# Designing a binder for a bacterial response regulator domain

Some protein surfaces offer grease and charge side by side, and this site is one of them. Oily side chains sit among acids, bases and histidines, so a binder must cover the first without leaving the second unpaired. The target is a response regulatory domain-containing protein from bacteria; domains of this family typically relay signals by accepting a phosphate. The binder is a 94-residue helical miniprotein. Every structure and every binding outcome here comes from modelling, not from an experiment, so read each as a prediction.

Target sequence: MLVEDDRSIRRYLEVILQRAGYSVITAADGLEAMKAALASRIDAVVTDAIMPHLNGYELCRFLRHHPKFASLPVVLLSGLEHAQAASATDRADIYLSKPVRPDELTNCLARLLLKAA

Starting binder sequence: SVYRRRARRIVKKFELGPAAPGVARDFIRFVEAHDRQLPDAVVKRTVKRILLKHGVTDPEVISQLQDVFGHVFELAMRAKEEAERRRRGGPPAQ

Backbone model:
């Protein structure tokens, strides 16, 4: 699942993931992402850190505290400076700096999905 | 006010129809009645009671909304605890 509020960035990242062979479900914010995670089978989450309504850190906390999603691979896309360190229970698996390089994103997802398998 | 906006957006995204205003209102009142986190089972039971009161009976919808509203409740309690800490001890490291 790809979670990003900017339509242009969302399309760019969606194309990168589709070209890498992933089936992509998109969400525009953390509330929409929670609903999608509960309603669909999700193998990994790529989320922006800063989003309206519910941000990427709050979304990651939801996933980590949910028994169905506690081990779900999560990649968090951060800006030039990282947001405040999350608690150990709220951590994403990988934090990528923006701008996101296509190979960096797809390589980290491939590694995370192999470990989860 | 963050939890108010979140509650209204959740009931809209889950398409609760005529139940949406009552569910959102009763959840907001539940958040406003508390200033610290409750056991997860207590929060989920309260959310289920609110949903049943307003005619939301689909077990899958109830389960999903227990998870989503439960998370929003927890975030609201953390915000209230943080605000209380700032009044007593000054701002956190931000």
């Amino acid at each position: 699942m790809l979670v990003e509020d900017d339509r242009s960035i969302r399309r760019y990242l969606e194309v990168i993931l589709q070209r890498a062979g992933y089936s992509v479900i998109t969400a525009a914010d953390g509330l929409e992402a929670m609903k999608a995670a509960l309603a669909s089978r999700i193998d990994a989450v790529v989320t922006d850190a800063i989003m309206p309504h519910l941000n990427g850190y709050e979304l990651c906390r939801f996933l980590r505290h949910h028994p169905k999603f506690a081990s779900l691979p999560v990649v968090l896309l951060s800006g030039l400076e990282h947001a405040q360190a999350a608690s150990a229970t709220d951590r994403a698996d990988i934090y990528l700096s923006k701008p996101v390089r296509p190979d960096e994103l797809t390589n980290c997802l491939a590694r995370l999905l192999l470990k989860a398998a | 006010s963050v939890y108010r906006r979140r509650a209204r957006r959740i009931v809209k995204k889950f398409e609760l129809g005529p139940a949406a205003p009552g569910v959102a209102r009763d959840f907001i009142r539940f958040v406003e009645a508390h200033d610290r986190q409750l056991p997860d089972a207590v929060v989920k039971r309260t959310v289920k009671r609110i949903l049943l009161k307003h005619g939301v009976t689909d077990p899958e919808v109830i389960s999903q909304l227990q998870d989503v509203f439960g998370h929003v409740f927890e975030l609201a309690m953390r915000a209230k605890e943080e605000a209380e800490r700032r009044r007593r001890g000054g701002p956190p490291a931000q």

Two binder helices do the touching. Helix 1 lies along the target's D29, L31, E32 and K35 and reaches H53 and E58. Helix 4 covers M34, L38, E58, R61, F62 and H66. Each mutant below is compared with the working design, the best binder so far.

## 1. D67Q

Problem: D67, on binder helix 4, packs against the target's L38, F62 and H66 and hydrogen-bonds to H66. The swap keeps a polar side chain but removes its charge. Is the D67Q mutant predicted to be the better binder?

Solution: No, predicted worse, so D67 stays. Q67 keeps the hydrogen bond to H66 and the contact with L38, but loses F62. A likely reason is the missing negative charge, which can suit a histidine neighbour.

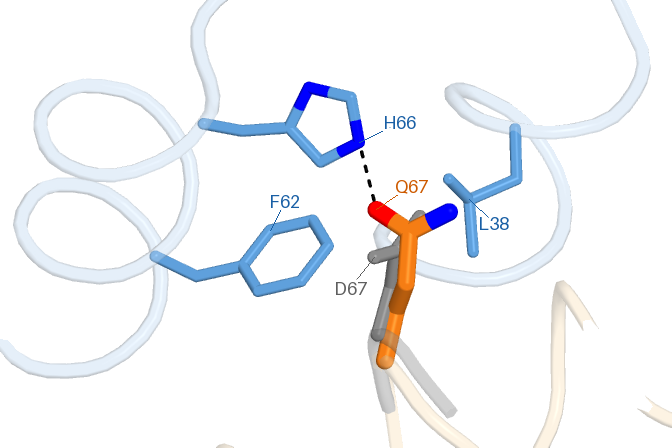
D67Q beside the target's L38, F62 and H66, with the old side chain in gray, the new one in orange and the target's residues in blue. Throughout, dashed lines are the polar contacts of just the one model drawn; the discussion ignores those that don't recur across predictions.

## 2. E74L

Problem: E74, further along helix 4, forms a salt bridge with the target's R61. Leucine is similar in size but oily and uncharged. Does E74L improve, impair or maintain binding?

Solution: It likely impairs binding, and severely; the working design is unchanged. The model finds no placement of this mutant that can be trusted, so there are no new contacts to read. Leucine cannot pair with R61, which probably leaves that charge unanswered.

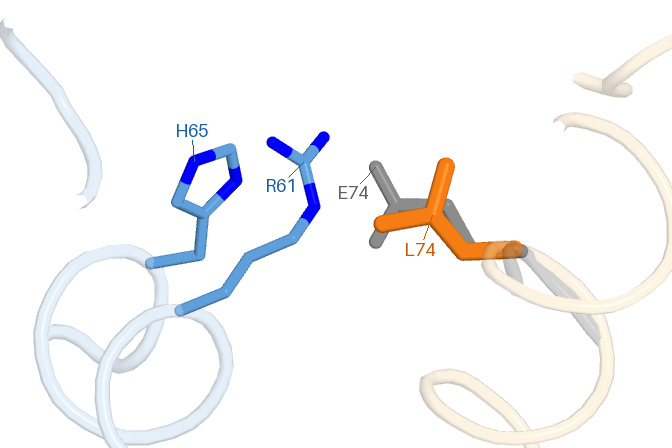
E74L laid onto the earlier design's pose, with the target's R61 and H65.

## 3. Q94D

Problem: Q94 is the last residue of the binder, in a loose tail with no lasting contact with the target. The swap adds a negative charge there. After Q94D, does the binder hold the target more or less avidly?

Solution: Apparently neither; predicted binding looks about the same, and Q94 is kept. D94 also finds no steady partner. Elsewhere, the binder's D67 loses its packing on L38, with no visible cost overall. A tail this far from the surface probably has little say.

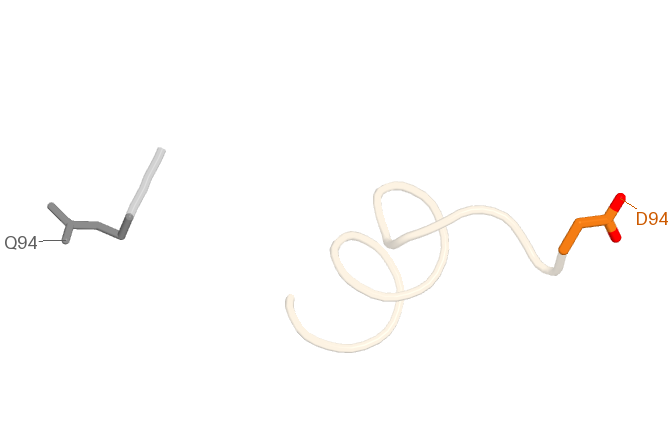
Q94D, with the old binder laid onto the new pose; no target residue is close enough to be drawn.

## 4. Q64M

Problem: Q64, near the start of the contacting stretch of helix 4, packs on the target's L38. Methionine is about as long but oily, which might seem to suit a leucine. Is the Q64M mutant predicted to be the better binder?

Solution: No, predicted far worse, and Q64 stays. The modelled complex has no dependable pose, so the contacts cannot explain the drop. Perhaps this spot needs a polar side chain even with L38 beside it.

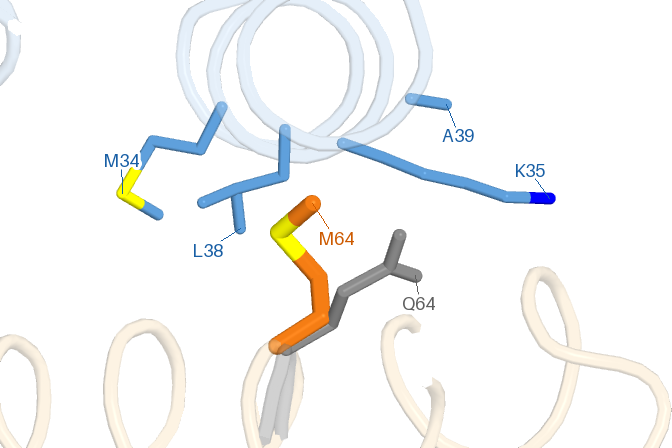
Q64M laid onto the earlier design's pose, near the target's M34, K35, L38 and A39.

## 5. R78K

Problem: R78, late in helix 4, packs on the target's R61 even though both are positively charged. Lysine keeps the charge in a slimmer side chain. Does R78K improve, impair or maintain binding?

Solution: It likely impairs binding, so the working design keeps R78. K78 shows the same packing on R61 and the same clash of like charges, so the listed contacts do not account for the loss.

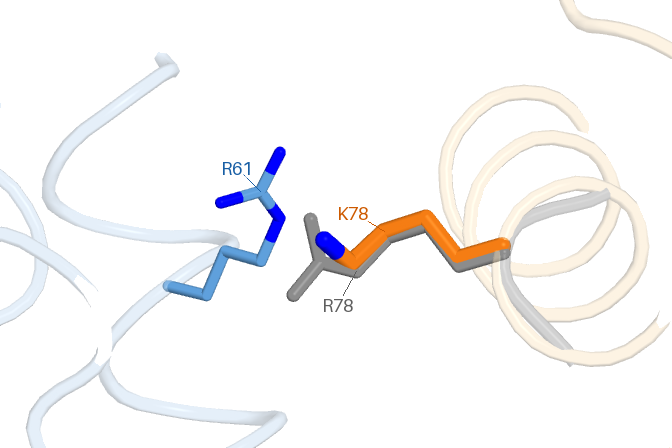
R78K beside the target's R61.

## 6. Q64K

Problem: Back at Q64, which packs on the target's L38, the swap now brings a long, positively charged side chain. After Q64K, does the binder hold the target more or less avidly?

Solution: Much less avidly, it seems, and Q64 remains. Again the model offers no reliable pose. Methionine and lysine differ in character, but neither is both neutral and polar like glutamine, which may be what the position favors.

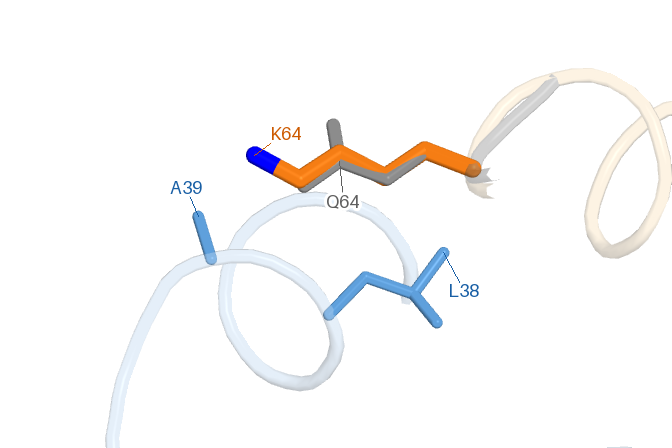
Q64K laid onto the earlier design's pose, with the target's L38 and A39.

## 7. F14D

Problem: F14, on binder helix 1, lays its aromatic ring against the target's K35. Aspartate gives up that bulk but offers a charge opposite to the lysine's. Is the F14D mutant predicted to be the better binder?

Solution: No, predicted far worse; F14 is kept. No convincing pose emerges, so there is no sign that D14 pairs with K35. The likely loss is the ring's broad, oily surface, which a small acid cannot replace.

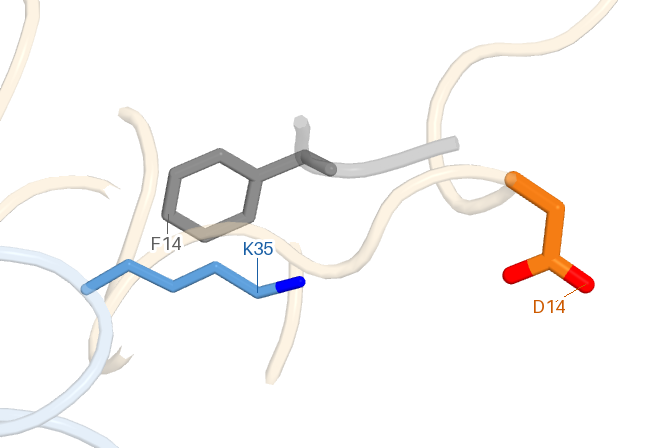
F14D laid onto the earlier design's pose, beside the target's K35.

## 8. Q94E

Problem: The tail residue Q94, which has no steady contact with the target, is swapped for a longer acid than the aspartate tried before. Does Q94E improve, impair or maintain binding?

Solution: It likely maintains binding at about the same level, and the working design stands. E94 gains no lasting contact either, which fits a tail that contributes little.

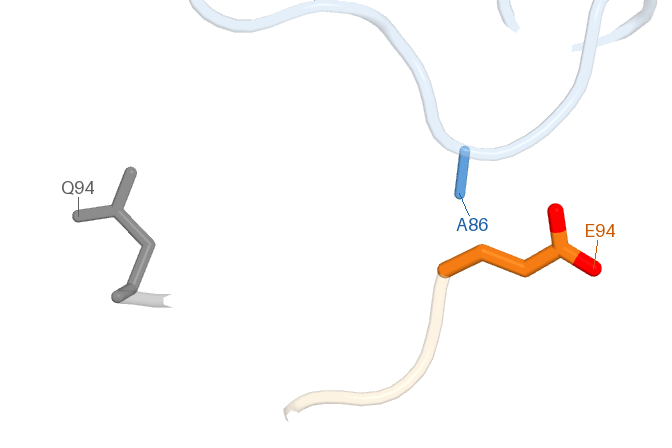
Q94E, with the old binder laid onto the new pose, near the target's A86.

## 9. R6E

Problem: R6, near the start of helix 1, forms a salt bridge with the target's E58, and its side chain hydrogen-bonds to the backbone of H53. The swap reverses its charge. After R6E, does the binder hold the target more or less avidly?

Solution: Much less avidly, it seems, so R6 stays. The mutant has no pose worth trusting. Placing one acid opposite another probably turns an attraction into a repulsion.

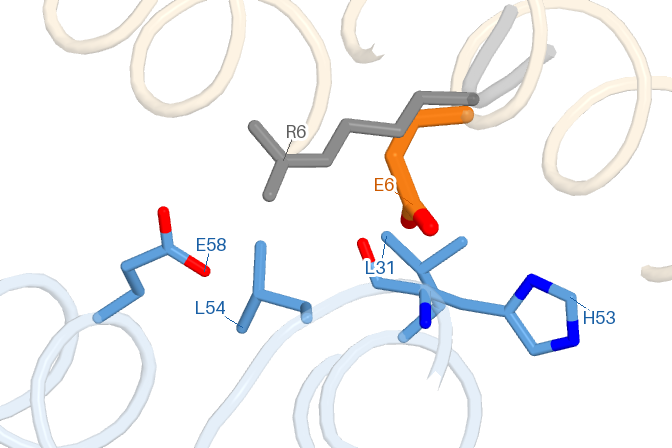
R6E laid onto the earlier design's pose, with the target's L31, H53, L54 and E58.

## 10. E60D

Problem: E60, on helix 4, only grazes the target's L38. Aspartate keeps the charge on a shorter side chain. Is the E60D mutant predicted to be the better binder?

Solution: No, predicted comparable, and E60 is retained. D60 no longer reaches the target at all. Since the original contact was so slight, there was probably little to lose.

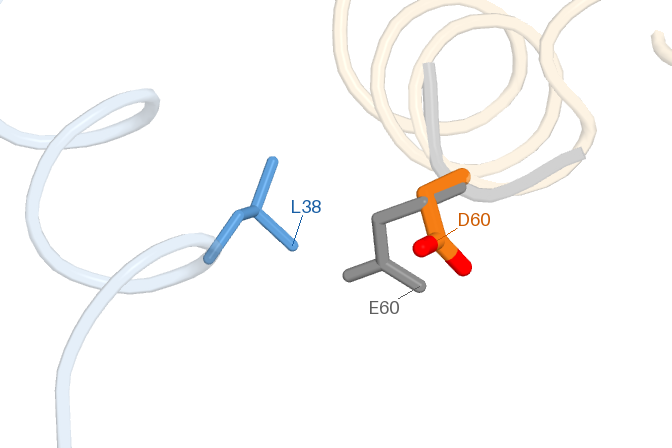
E60D near the target's L38.

## 11. E74K

Problem: E74, the salt-bridge partner of the target's R61, is now swapped for a base. Does E74K improve, impair or maintain binding?

Solution: It likely impairs binding, by a wide margin, and E74 is kept. As with leucine here, the model cannot place the mutant with confidence. Lysine not only loses the pairing but probably repels R61.

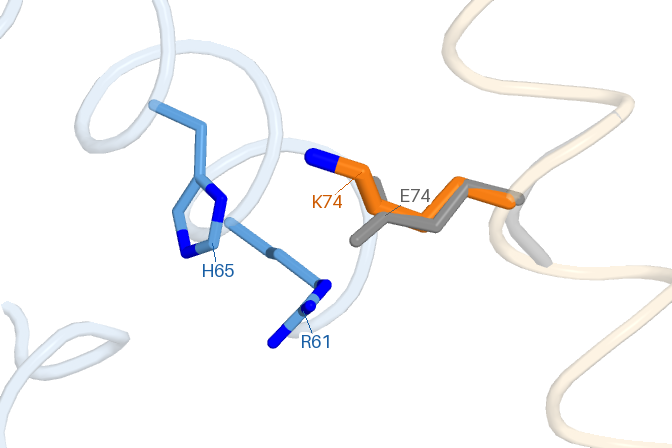
E74K laid onto the earlier design's pose, with the target's R61 and H65.

## 12. H71F

Problem: H71, in the middle of the helix 4 contacts, packs on the target's M34, R61 and F62, and its side chain hydrogen-bonds to the backbone of E58. Phenylalanine keeps a ring but cannot make that bond. After H71F, does the binder hold the target more or less avidly?

Solution: Far more avidly, it seems, and F71 joins the working design. It packs on M34, L54, E58, R61 and F62. Nearby contacts shift too: R6 now packs on L31, while K13 lets go of L31 and loses its packing on E32, and D67 leaves F62. An oily ring probably suits the M34, L54 and F62 neighbourhood better than a polar one, enough to outweigh the lost hydrogen bond.

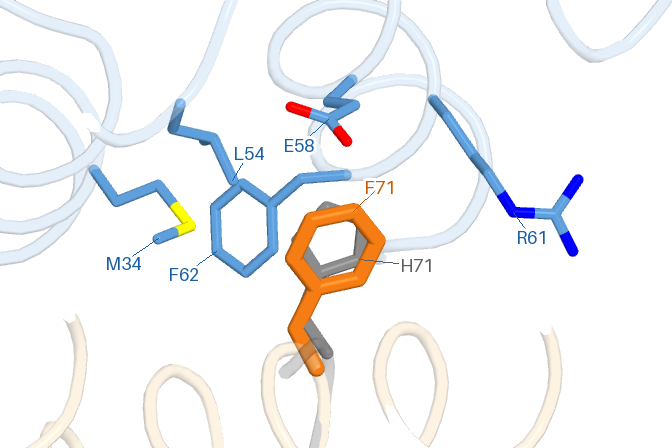
H71F among the target's M34, L54, E58, R61 and F62.

## 13. R9H

Problem: In the working design, which now carries F71, R9 on helix 1 forms a salt bridge with the target's D29 and packs on L31 and H53. Histidine is shorter and less reliably charged. Is the R9H mutant predicted to be the better binder?

Solution: No, predicted comparable, and R9 stays. H9 still packs on L31 and H53, and hydrogen-bonds to D29 in place of the salt bridge. Keeping a polar link to D29 may be why little changes.

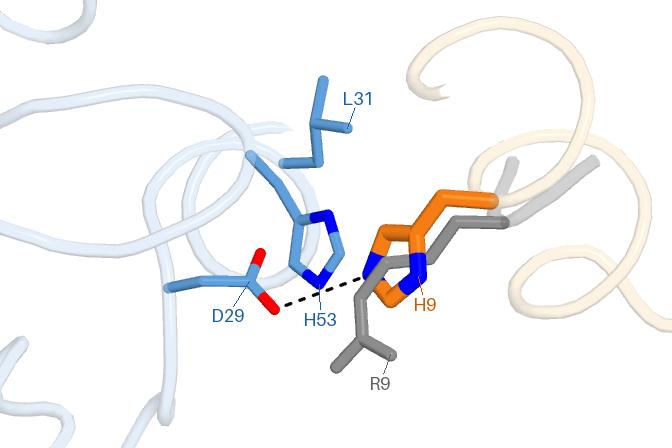
R9H with the target's D29, L31 and H53.

## 14. Q37P

Problem: Q37 sits in a binder loop, with no steady contact with the target. Proline would stiffen the chain there. Does Q37P improve, impair or maintain binding?

Solution: It likely maintains binding at about the same level, and Q37 is kept. P37 makes no lasting contact either, so the interface has little reason to notice.

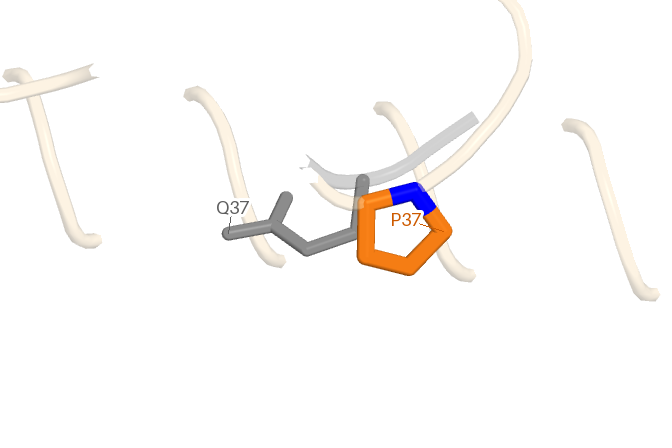
Q37P in its loop, with no target residue close enough to be drawn.

## 15. F14A

Problem: F14 packs its ring on the target's K35. Alanine trims the side chain to a stub without adding charge. After F14A, does the binder hold the target more or less avidly?

Solution: Less avidly, it seems, so F14 stays. A14 scarcely reaches K35, and the lost bulk is the likely reason.

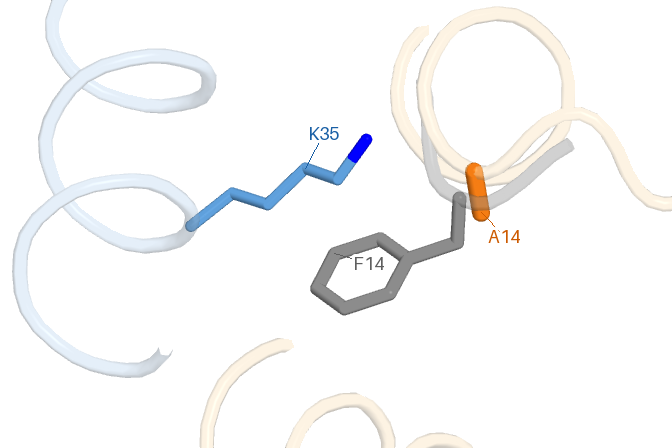
F14A beside the target's K35.

## 16. F14V

Problem: Valine at the same position is oily and larger than alanine, but still much smaller than the F14 ring that rests on K35. Is the F14V mutant predicted to be the better binder?

Solution: No, predicted far worse, and the working design is unchanged. V14 makes only slight contact with K35, and the binder's L75 loses its packing on E58. Missing bulk fits the direction of the result, but the contacts don't show clearly why valine fares worse than alanine.

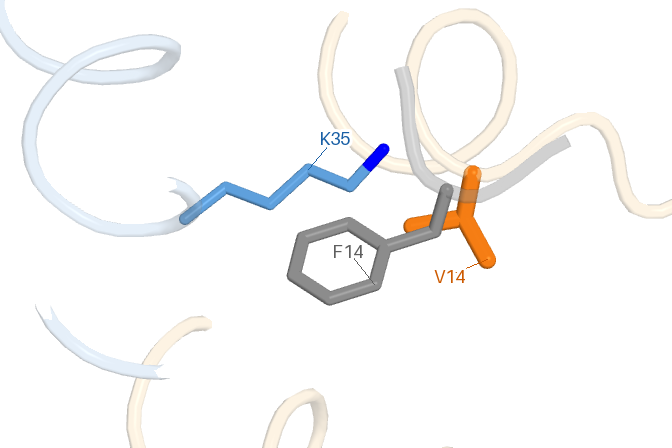
F14V beside the target's K35.

## 17. F14R

Problem: Arginine restores length at position 14, but puts a positive charge where F14 had packed on the positively charged K35. Does F14R improve, impair or maintain binding?

Solution: It likely impairs binding, and F14 is retained. R14 has no steady contact with the target, probably because K35 repels it. The neighbours rearrange: R9 pairs with E32, I10 makes a backbone hydrogen bond to K35 and E15 forms a salt bridge with K35. In exchange, K13 loses its links to E32 and K35, and D67 loses its packing on H66. The new contacts evidently don't make up the difference.

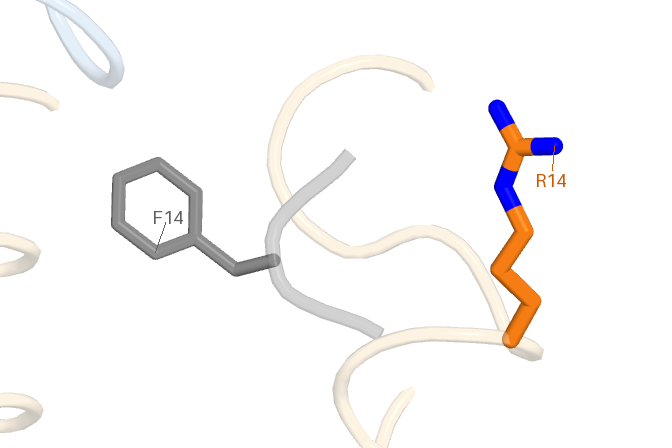
F14R, with the old binder laid onto the new pose; no target residue is close enough to be drawn.

## 18. K13I

Problem: In the working design, K13 on helix 1 forms a salt bridge with the target's E32, and its backbone hydrogen-bonds to K35. Isoleucine gives up the charge for a branched, oily side chain. After K13I, does the binder hold the target more or less avidly?

Solution: More avidly, it seems, and I13 is carried forward. It packs on L31, E32 and K35 while its backbone keeps the bond to K35. R9 now forms a salt bridge with E32, although D67 loses its packing on H66. The likely gain is oily contact with L31, while R9 still answers E32's charge.

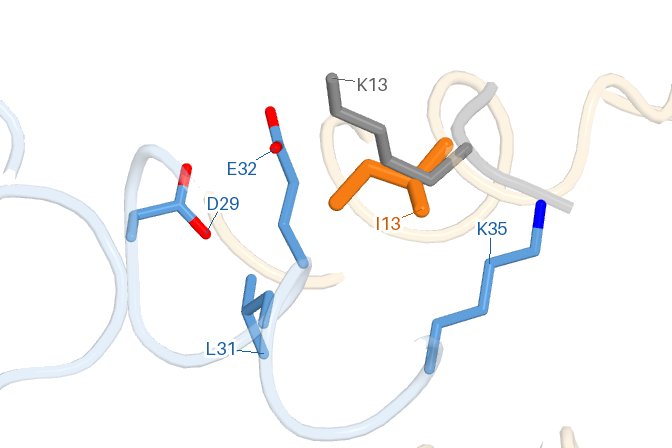
K13I with the target's D29, L31, E32 and K35.

## The final design

The best design overall is this last mutant, which carries H71F and K13I and is predicted to bind far better than the start.

Final binder sequence: SVYRRRARRIVKIFELGPAAPGVARDFIRFVEAHDRQLPDAVVKRTVKRILLKHGVTDPEVISQLQDVFGFVFELAMRAKEEAERRRRGGPPAQ

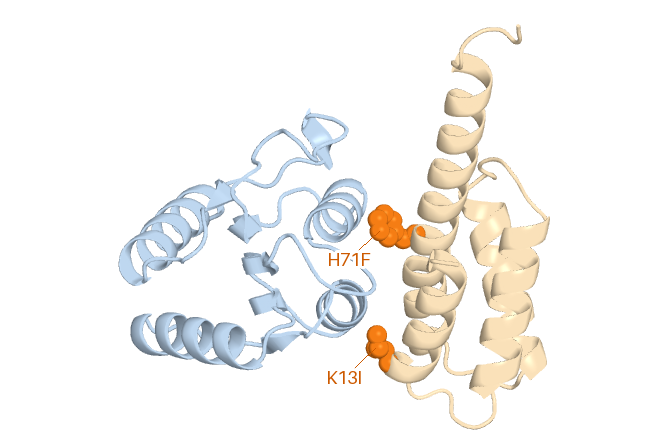
The whole final complex, with the target in pale blue, the binder in pale orange and the side chains that differ from the start as orange spheres.

## What this target wants from a binder

The predictions favor a binder that puts oily side chains over the grease and matches charges around it. On helix 4, position 71 wants an aromatic, oily side chain for M34, L54 and F62. On helix 1, position 13 does better with isoleucine against L31 than with lysine, in a setting where R9 can take over E32. Position 14 wants the full phenylalanine ring on K35: an acid, a base and two smaller oily side chains all fall short.

Around these, charge matters. Keep an acid at 74 facing R61, and a base at 6 facing E58. Position 9 needs a polar partner for D29, but histidine serves about as well as arginine. Aspartate is the better choice at 67, beside H66, and arginine at 78, though the contacts don't explain the latter. Keep glutamine at 64, since both an oily and a charged replacement are predicted to do great harm. Positions 37, 60 and 94 barely affect the predictions, so they are poor places to look for tighter binding.